Biochemist: What stands out in this site is a methionine on a helix, with an isoleucine, a leucine and an acid close by in the chain. The target is a DUF1902 domain-containing protein from bacteria, possibly one domain of a longer chain.
Target sequence: MNEVLFIRAEWDDEANVWVATSDDVPGLATEADSMEELSAKLRIMVPELLDANGYPDGVDVPYELLARKFFVAQRNAA
The binder is a nanobody.
Starting sequence: EVQLQASGGGLVQAGGSLRLSCAASRSIVSFDGMGWYRQAPGKQRELVASISSRGIKQYPDSVKGRFAISRDNAENTVYLQMNSLKPEDTAVYYCNTMIDGRTMFWGQGTQVTVSS

This is the structural model for those sequences.
Amino acid sequence: MNEVLFIRAEWDDEANVWVATSDDVPGLATEADSMEELSAKLRIMVPELLDANGYPDGVDVPYELLARKFFVAQRNAA
Amino acid sequence: EVQLQASGGGLVQAGGSLRLSCAASRSIVSFDGMGWYRQAPGKQRELVASISSRGIKQYPDSVKGRFAISRDNAENTVYLQMNSLKPEDTAVYYCNTMIDGRTMFWGQGTQVTVSS
Repeated sequence: MNEVLFIRAEWDDEANVWVATSDDVPGLATEADSMEELSAKLRIMVPELLDANGYPDGVDVPYELLARKFFVAQRNAA
Repeated sequence: EVQLQASGGGLVQAGGSLRLSCAASRSIVSFDGMGWYRQAPGKQRELVASISSRGIKQYPDSVKGRFAISRDNAENTVYLQMNSLKPEDTAVYYCNTMIDGRTMFWGQGTQVTVSS
């Protein structure tokens, strides 16, 4: 047990949701309409998946949620 | 509470196909999402397919193009179609769901064995 677990959230333009996955939390795949909702789901899902993967009981495991969304600034002529 | 029944496993030759079923004890229309996972002896459990309540499907690279998840709300069942099976796909396969954004439920596993 070493490190902060990384969870990546990417915006899905077709479904209009944030999609969370992680290489550090095997089995994590979920979505939510907002980062608030996603964070709330992860508070439940991450411990459940760590338990399913045999993580030691009673050890707090820090994790980081990193979100990415790309935008294009539209610029008008002066 | 919900109970999930996974079935459809068995012995198959490499290159073959199997279809797994995960039948729920109640309606799956309100579930937050459902997934299929597998675990080989001595390895961590890994996701092989998920389908969200909105129909968003995800697969790891190891099975992308070979596995397909689908759901049938009328039958309260989620399916995993596994094609082009390889010996490394040998594992116990589990289905799960998340209900009310709070609790994950896991089904009992079904054994898939792919012979070379």
Numbering runs straight along each chain, so it may not match standard antibody schemes. The methionine is M45, near I44, E48 and L49. What are we relying on when we compare designs?

Structural biologist: Computation throughout. The structures are modelled, and each effect on binding is a call made from how a structure prediction model rates the interface. Nothing here is measured.

Biochemist: The first round makes two edits in the binder's CDR2 loop, S52G and S53N. One removes a side chain, the other swaps a small polar one for a larger amide. What happens?

Structural biologist: The predicted effect is neutral, so the starting design remains the baseline. The model gives no trustworthy placement for the binder before or after the edits, so there are no contacts to explain the result.

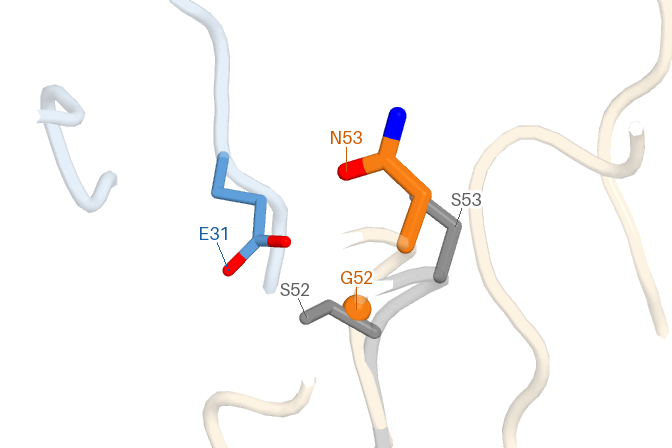
S52G and S53N in the binder, old side chains gray and new ones orange, with the target's E31 in blue. Dashes in these pictures mark polar contacts in a single prediction; the text counts only contacts that most of the models share.

Biochemist: Next is M98F, in the binder's CDR3. It trades a flexible nonpolar chain for an aromatic ring. Does that matter?

Structural biologist: M98F is a better predicted binder, and F98 enters the baseline. M98 has no reliable pose to compare with, but F98 now rests against the target's M45, E48 and L49. A likely reason is that a broad nonpolar ring suits the methionine and leucine there.

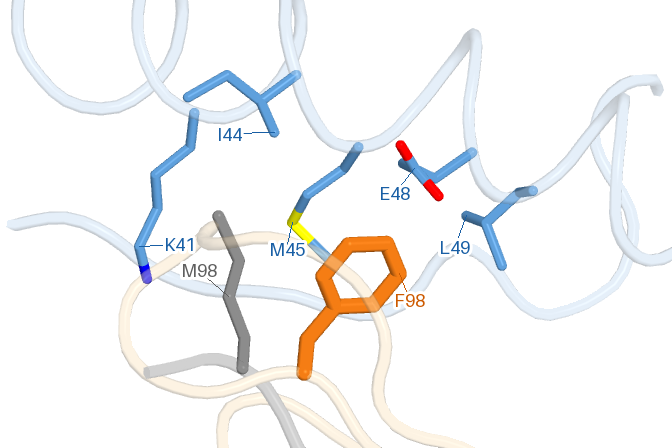
M98F in the binder, with the target's K41, I44, M45, E48 and L49.

Biochemist: With F98 in place, the round tests S53Q in CDR2. How does the longer amide compare with serine?

Structural biologist: It ranks about level, so S53 stays. In the baseline, S53 hydrogen-bonds to the target's E31, while Q53 only grazes that residue. The lost bond seems to carry little weight in the prediction.

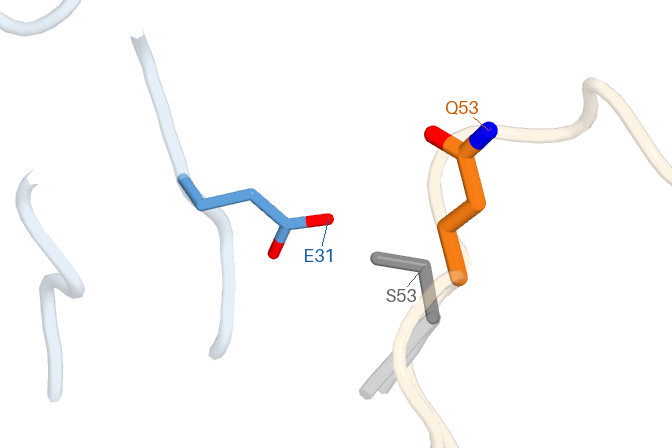
S53Q in the binder, with the target's E31.

Biochemist: Now a pair: Q58M in CDR2 and M104N in CDR3. One residue becomes nonpolar and the other becomes polar. Where does that leave the design?

Structural biologist: It ranks far worse, and the baseline is unchanged. Before the edits, Q58's side chain hydrogen-bonds to the backbone of the target's G27 and L28, and M104 lies against E48, L49 and A52. The variant has no dependable pose, so its contacts can't be read. Polar N104 may suit L49 and A52 poorly, but this round can't separate the two edits.

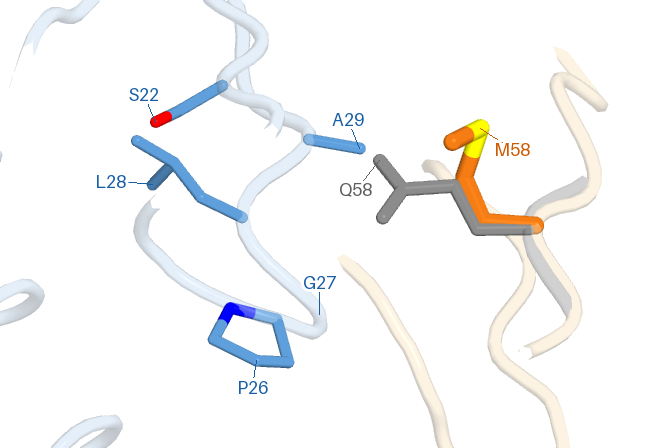
Q58M, with the variant laid onto the earlier design's pose, and the target's S22, P26, G27, L28 and A29.

Biochemist: Another pair: S52R in CDR2, which adds length and positive charge, and D100E in CDR3, which keeps the charge but lengthens the chain. What is the call?

Structural biologist: The predicted effect is strongly negative, so neither edit is kept. S52 sits against the target's A29 in the baseline, and D100 makes slight contact with K41. The variant's pose is again unreliable. Arginine may be too bulky beside A29, though D100E could share the blame.

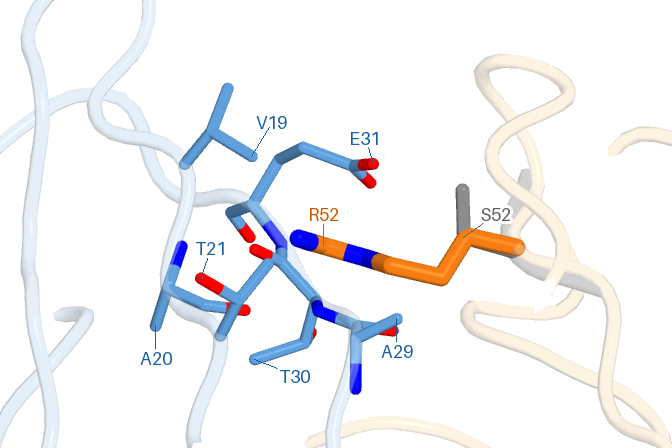
S52R, with the variant laid onto the earlier design's pose, and the target's V19, A20, T21, A29, T30 and E31.

Biochemist: The next round moves to CDR1 with G33L. Glycine has no side chain, and leucine brings a branched nonpolar one. What does it do?

Structural biologist: G33L is a far better predicted binder, and L33 joins F98 in the baseline. G33 has no steady contact with the target, whereas L33 reaches A29, M45 and L49. Filling a nonpolar spot with a nonpolar side chain is the probable reason. Elsewhere, the binder's S50 gains contact with G27 and a side-chain hydrogen bond to its backbone, and T103 comes to rest on E48.

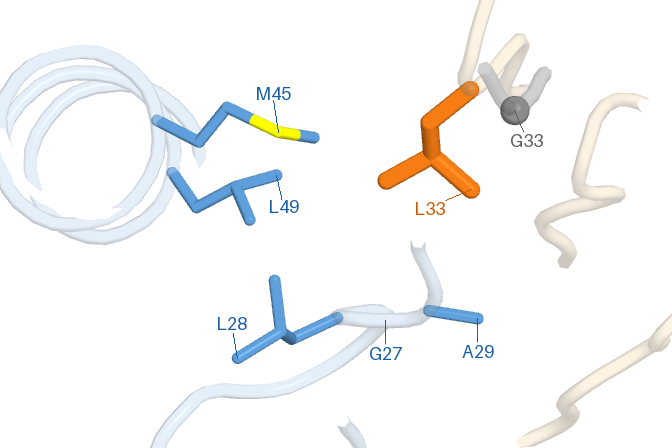
G33L in the binder, with the target's G27, L28, A29, M45 and L49.

Biochemist: The same position is then tried with an aromatic ring: L33F. Is a larger nonpolar group as good here?

Structural biologist: No, it ranks far worse, and L33 stays. F33 still touches L49 and picks up G27, but it loses A29 and M45. The ring is probably too big for the place leucine fills. Several hydrogen bonds also shift: the binder's D32 loses one to T30, for instance, while Y37 gains one to N53.

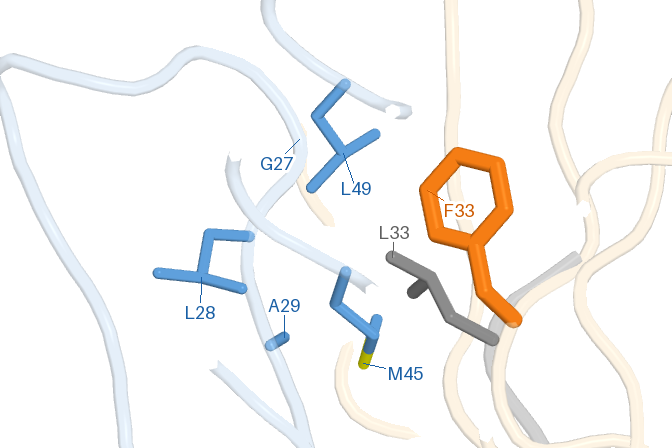
L33F in the binder, with the target's G27, L28, A29, M45 and L49.

Biochemist: Back in CDR2, this round makes S53T, adding one methyl group while keeping the hydroxyl. Any effect?

Structural biologist: None to speak of, so the baseline keeps S53. T53 gives up the hydrogen bond to the target's E31 and has only slight contact with it, much as Q53 did. Meanwhile the binder's I56 gains contact with V19, which may offset the loss.

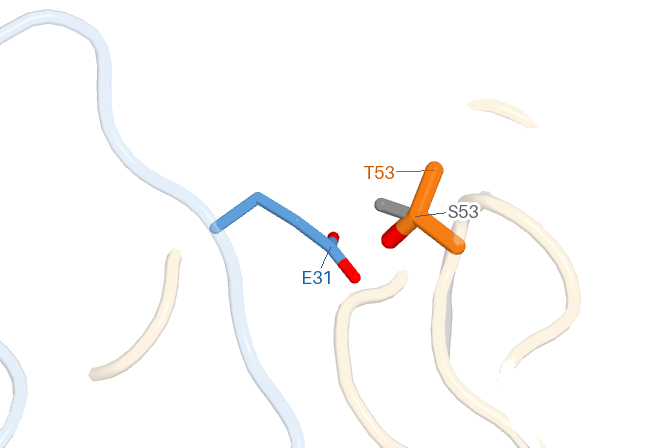
S53T in the binder, with the target's E31.

Biochemist: Two CDR2 edits come next: S52G, which removes a side chain, and I56V, which trims one slightly. How do they fare together?

Structural biologist: Together they make a far poorer predicted binder, and both are dropped. S52 touches the target's A29 and hydrogen-bonds to E31; G52 loses that bond and most of the contact. V56 still sits on A29, as I56 does. That points toward S52G without proving it. In CDR3, T103 loses its contact with E48, and M104 its backbone hydrogen bond to the same residue.

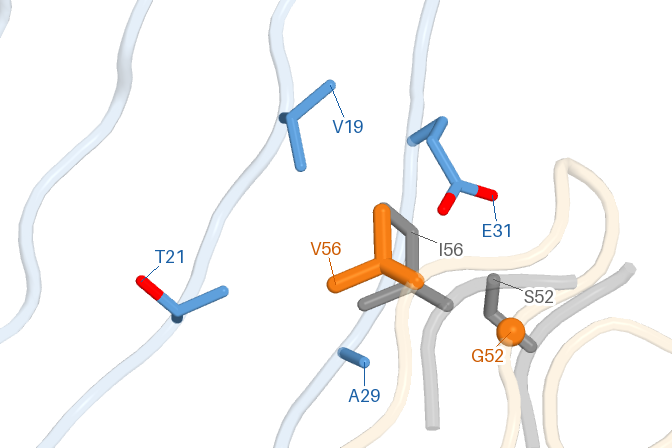
S52G and I56V in the binder, with the target's V19, T21, A29 and E31.

Biochemist: F98M puts the original CDR3 residue back, now with L33 present. Does the ring still matter?

Structural biologist: The two rank about the same, and F98 is retained. M98 keeps the target's M45 and E48 but loses L49. Both side chains are nonpolar, which probably explains the tolerance. D32's hydrogen bond to T30 disappears here too, so that loss alone is unlikely to explain the poor showing of L33F.

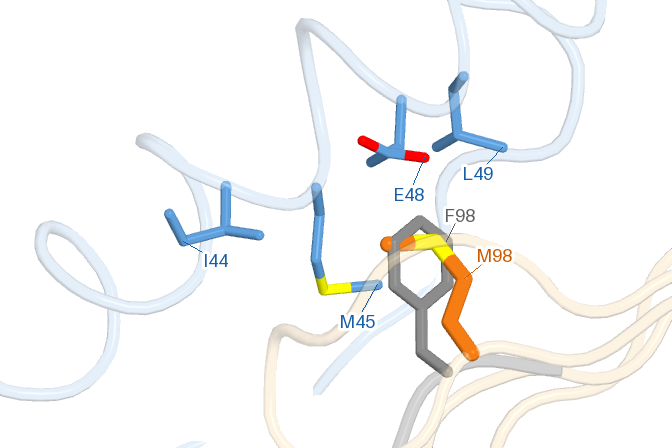
F98M in the binder, with the target's I44, M45, E48 and L49.

Biochemist: This round has a single edit in CDR2, S52K. The target's E31 is nearby, so an opposite charge is at least plausible. What does the prediction say?

Structural biologist: S52K ranks far worse, and S52 remains. The serine's contact with A29 and its hydrogen bond to E31 can't be traced in the variant, whose pose is untrustworthy. The long, charged chain probably fits badly in a place that suits a small one, and the nearby acid doesn't rescue it.

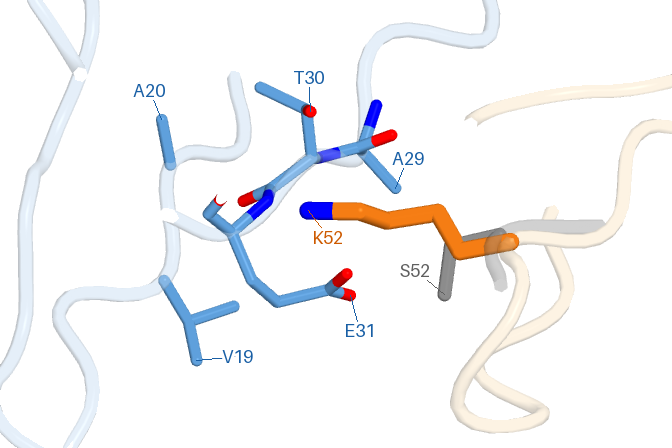
S52K, with the variant laid onto the earlier design's pose, and the target's V19, A20, A29, T30 and E31.

Biochemist: Then R54K in CDR2 comes with F98D in CDR3. The first keeps a positive charge, and the second replaces a ring with an acid. Result?

Structural biologist: The predicted effect is strongly negative, and the baseline holds. K54 keeps the arginine's contacts with the target's A15 and E31. D98 holds on to M45 but loses L49, and its negative charge now lies close to that of E48. Repulsion between like charges is a reasonable suspect, though the edits were made together. Q58 also loses its hydrogen bond to the backbone of L28, and M104 its contact with A52.

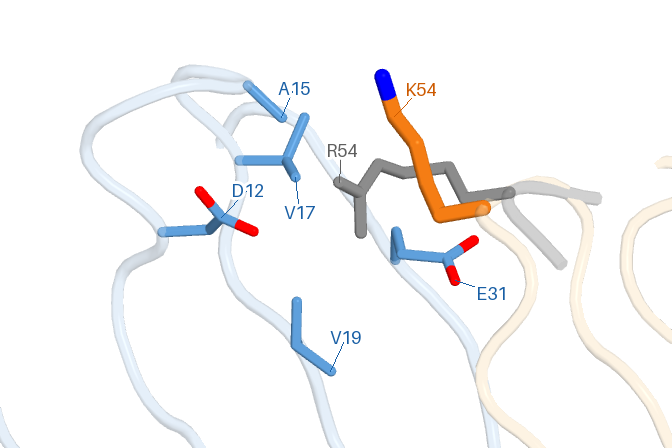
R54K in the binder, with the target's D12, A15, V17, V19 and E31.

Biochemist: R54Y now goes in with Q58M, both in CDR2. A charged chain becomes aromatic, and a polar one becomes nonpolar. How does the pair rank?

Structural biologist: It ranks better, and Y54 and M58 both enter the baseline. Y54 keeps A15 and E31 and adds the target's V17, a contact that suits an aromatic ring. M58 stays against G27 but gives up Q58's hydrogen bond to the backbone of L28. The credit can't be divided, but Q58M is evidently tolerable in this setting.

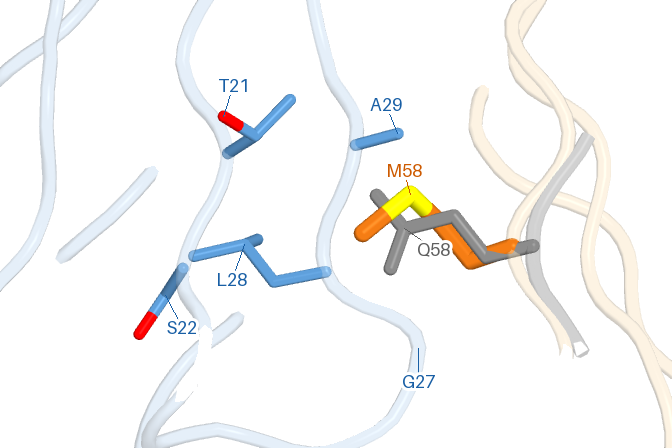
Q58M in the binder, with the target's T21, S22, G27, L28 and A29.

Biochemist: I56V is tested alone this time, in CDR2. Does losing one carbon matter?

Structural biologist: Hardly: the design ranks level, and I56 stays. V56 loses the target's V19 but keeps A29, and it is still nonpolar. This strengthens the suspicion that S52G did the damage in the earlier pair, although the baseline has changed since then.

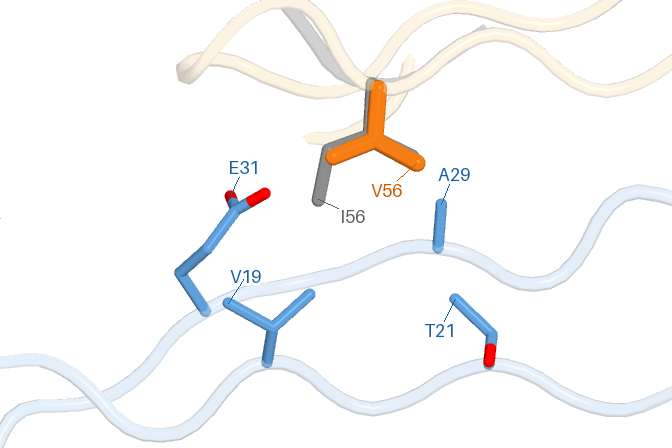
I56V in the binder, with the target's V19, T21, A29 and E31.

Biochemist: Next, S53R in CDR2 and T103G in CDR3. One adds a long positive chain, the other removes a side chain. What follows?

Structural biologist: The pair is a better predicted binder, so R53 and G103 are carried forward. Oddly, the edited residues lose contact: R53 only brushes the target's E31, without serine's hydrogen bond, and G103 hardly meets E48. The gains are elsewhere. D32 and F98 both reach K41, and F98 also meets I44, while F98 loses L49 and M104 loses A52. D32 and K41 carry opposite charges, which may help, but the contacts don't show which edit is responsible.

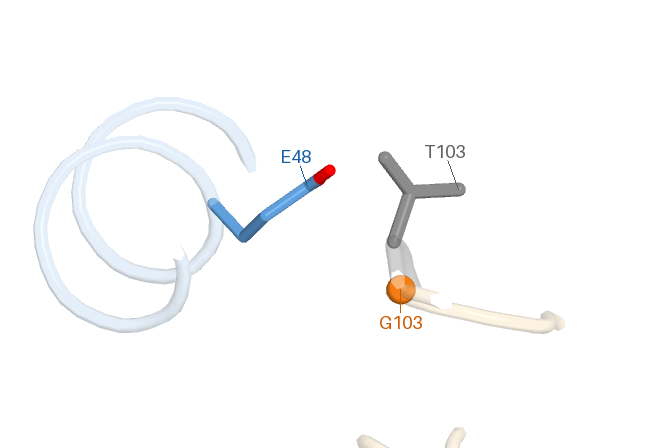
T103G in the binder, with the target's E48.

Biochemist: Y54S and I56R follow, both in CDR2. A ring becomes a small polar group, and a nonpolar chain becomes a charged one. Where does this land?

Structural biologist: It ranks worse, and Y54 and I56 stay. Y54 covers the target's A15 and V17, and its backbone hydrogen-bonds to E31. S54 still bonds to E31 but loses the other two. R56 touches V19 as well as A29, so more contact doesn't bring a better rank. Losing the ring is a plausible cause, but so is placing a charge against nonpolar residues.

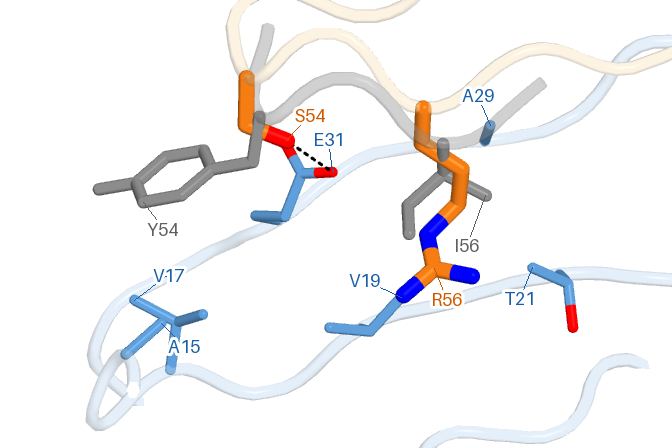
Y54S and I56R in the binder, with the target's A15, V17, V19, T21, A29 and E31.

Biochemist: I56V returns, now with K57T beside it in CDR2. Does removing the lysine's charge change anything?

Structural biologist: The ranking barely moves, so the baseline keeps both I56 and K57. V56 sits on the target's A29 just as isoleucine does, and residue 57 has no steady contact with either side chain. That fits a neutral result.

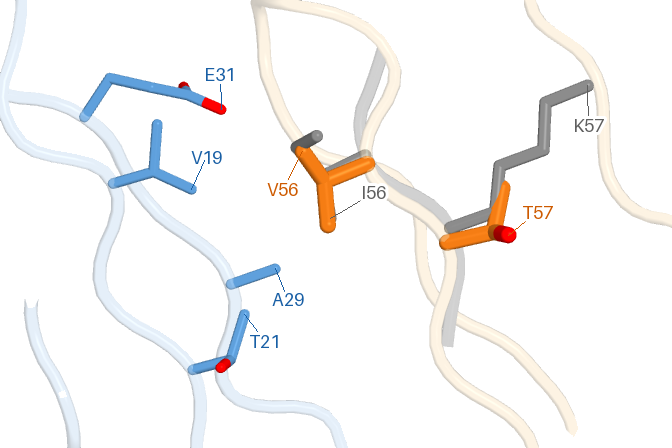
I56V and K57T in the binder, with the target's V19, T21, A29 and E31.

Biochemist: Now S50N in CDR2 with F98Y in CDR3. The serine becomes a larger amide, and the ring gains a hydroxyl. What is the outcome?

Structural biologist: A far poorer predicted binder, so neither is adopted. N50 keeps both its contact with the target's G27 and the hydrogen bond to that residue's backbone. Y98 keeps I44, M45 and E48 but loses K41. In the framework, Q44 loses contact with G54, and L47 its backbone hydrogen bond to N53. These changes look modest for so large a drop, so the contacts don't fully explain it.

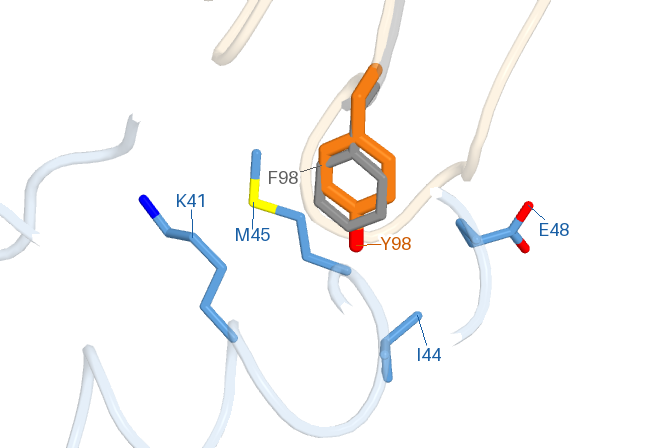
F98Y in the binder, with the target's K41, I44, M45 and E48.

Biochemist: Then S50A and Y54N, both in CDR2. One removes a hydroxyl, the other replaces a ring with a small amide. How do they do?

Structural biologist: They rank far worse, and the baseline stands. A50 still touches the target's G27 but can't make serine's side-chain hydrogen bond to its backbone. N54 keeps E31 and loses A15 and V17. M58 gains L28 and A29, which evidently doesn't compensate. Both losses are plausible causes, and the round can't weigh them separately.

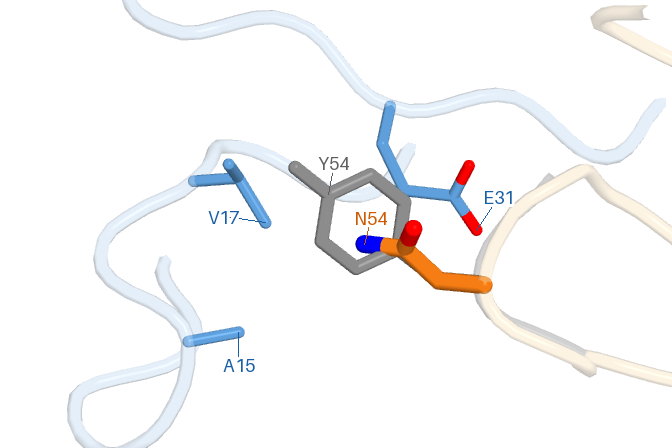
Y54N in the binder, with the target's A15, V17 and E31.

Biochemist: Which design is the overall best, then?

Structural biologist: The one carrying G33L, S53R, R54Y, Q58M, M98F and T103G. It ranks far better than the starting design, and its modelled interface is confident.
Final sequence: EVQLQASGGGLVQAGGSLRLSCAASRSIVSFDLMGWYRQAPGKQRELVASISRYGIKMYPDSVKGRFAISRDNAENTVYLQMNSLKPEDTAVYYCNTFIDGRGMFWGQGTQVTVSS

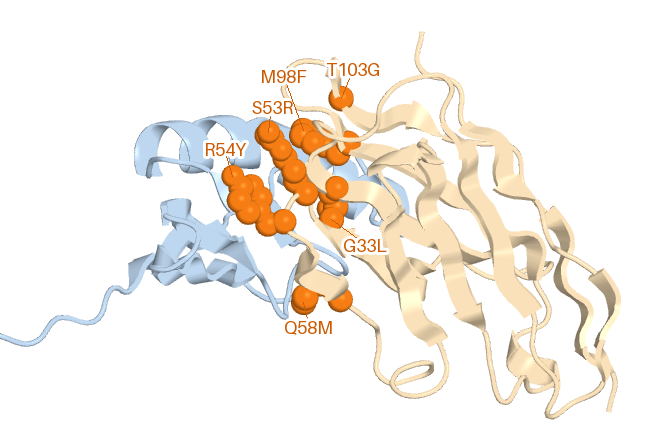
The whole final complex, target in pale blue and binder in pale orange, with the side chains that differ from the start as orange spheres.

Biochemist: What does this target want from a binder?

Structural biologist: The predictions favor a nonpolar core. Position 33 has the clearest evidence: leucine, against the target's A29, M45 and L49, far outranks both glycine and phenylalanine. Position 98 wants a nonpolar chain facing I44, M45 and E48. Phenylalanine and methionine both serve, while aspartate and tyrosine appear only in pairs that fail.

Biochemist: And the CDR2 side?

Structural biologist: Keep position 52 small and polar. Serine touches A29 and bonds to E31, and lysine alone is heavily penalized. Serine also looks best at 50, where it bonds to the backbone of G27, though its replacements were only tested in pairs. Tyrosine at 54 covers A15 and V17, again on paired evidence. Position 56 accepts isoleucine or valine, and arginine there is doubtful. Position 53 is forgiving.

Biochemist: Do the unedited residues contribute?

Structural biologist: In the final model, yes. D32 forms a salt bridge with the target's K41, and D100 also touches that lysine. The side chains of Q44 and R45 hydrogen-bond to the backbone at the helix end, around D51 to N53, and L47 covers P26 and G27. I would preserve those. What to avoid is an acid facing E48, a long charged chain at 52, or an oversized ring at 33. All of this is what the model favors; whether the design really binds is unknown.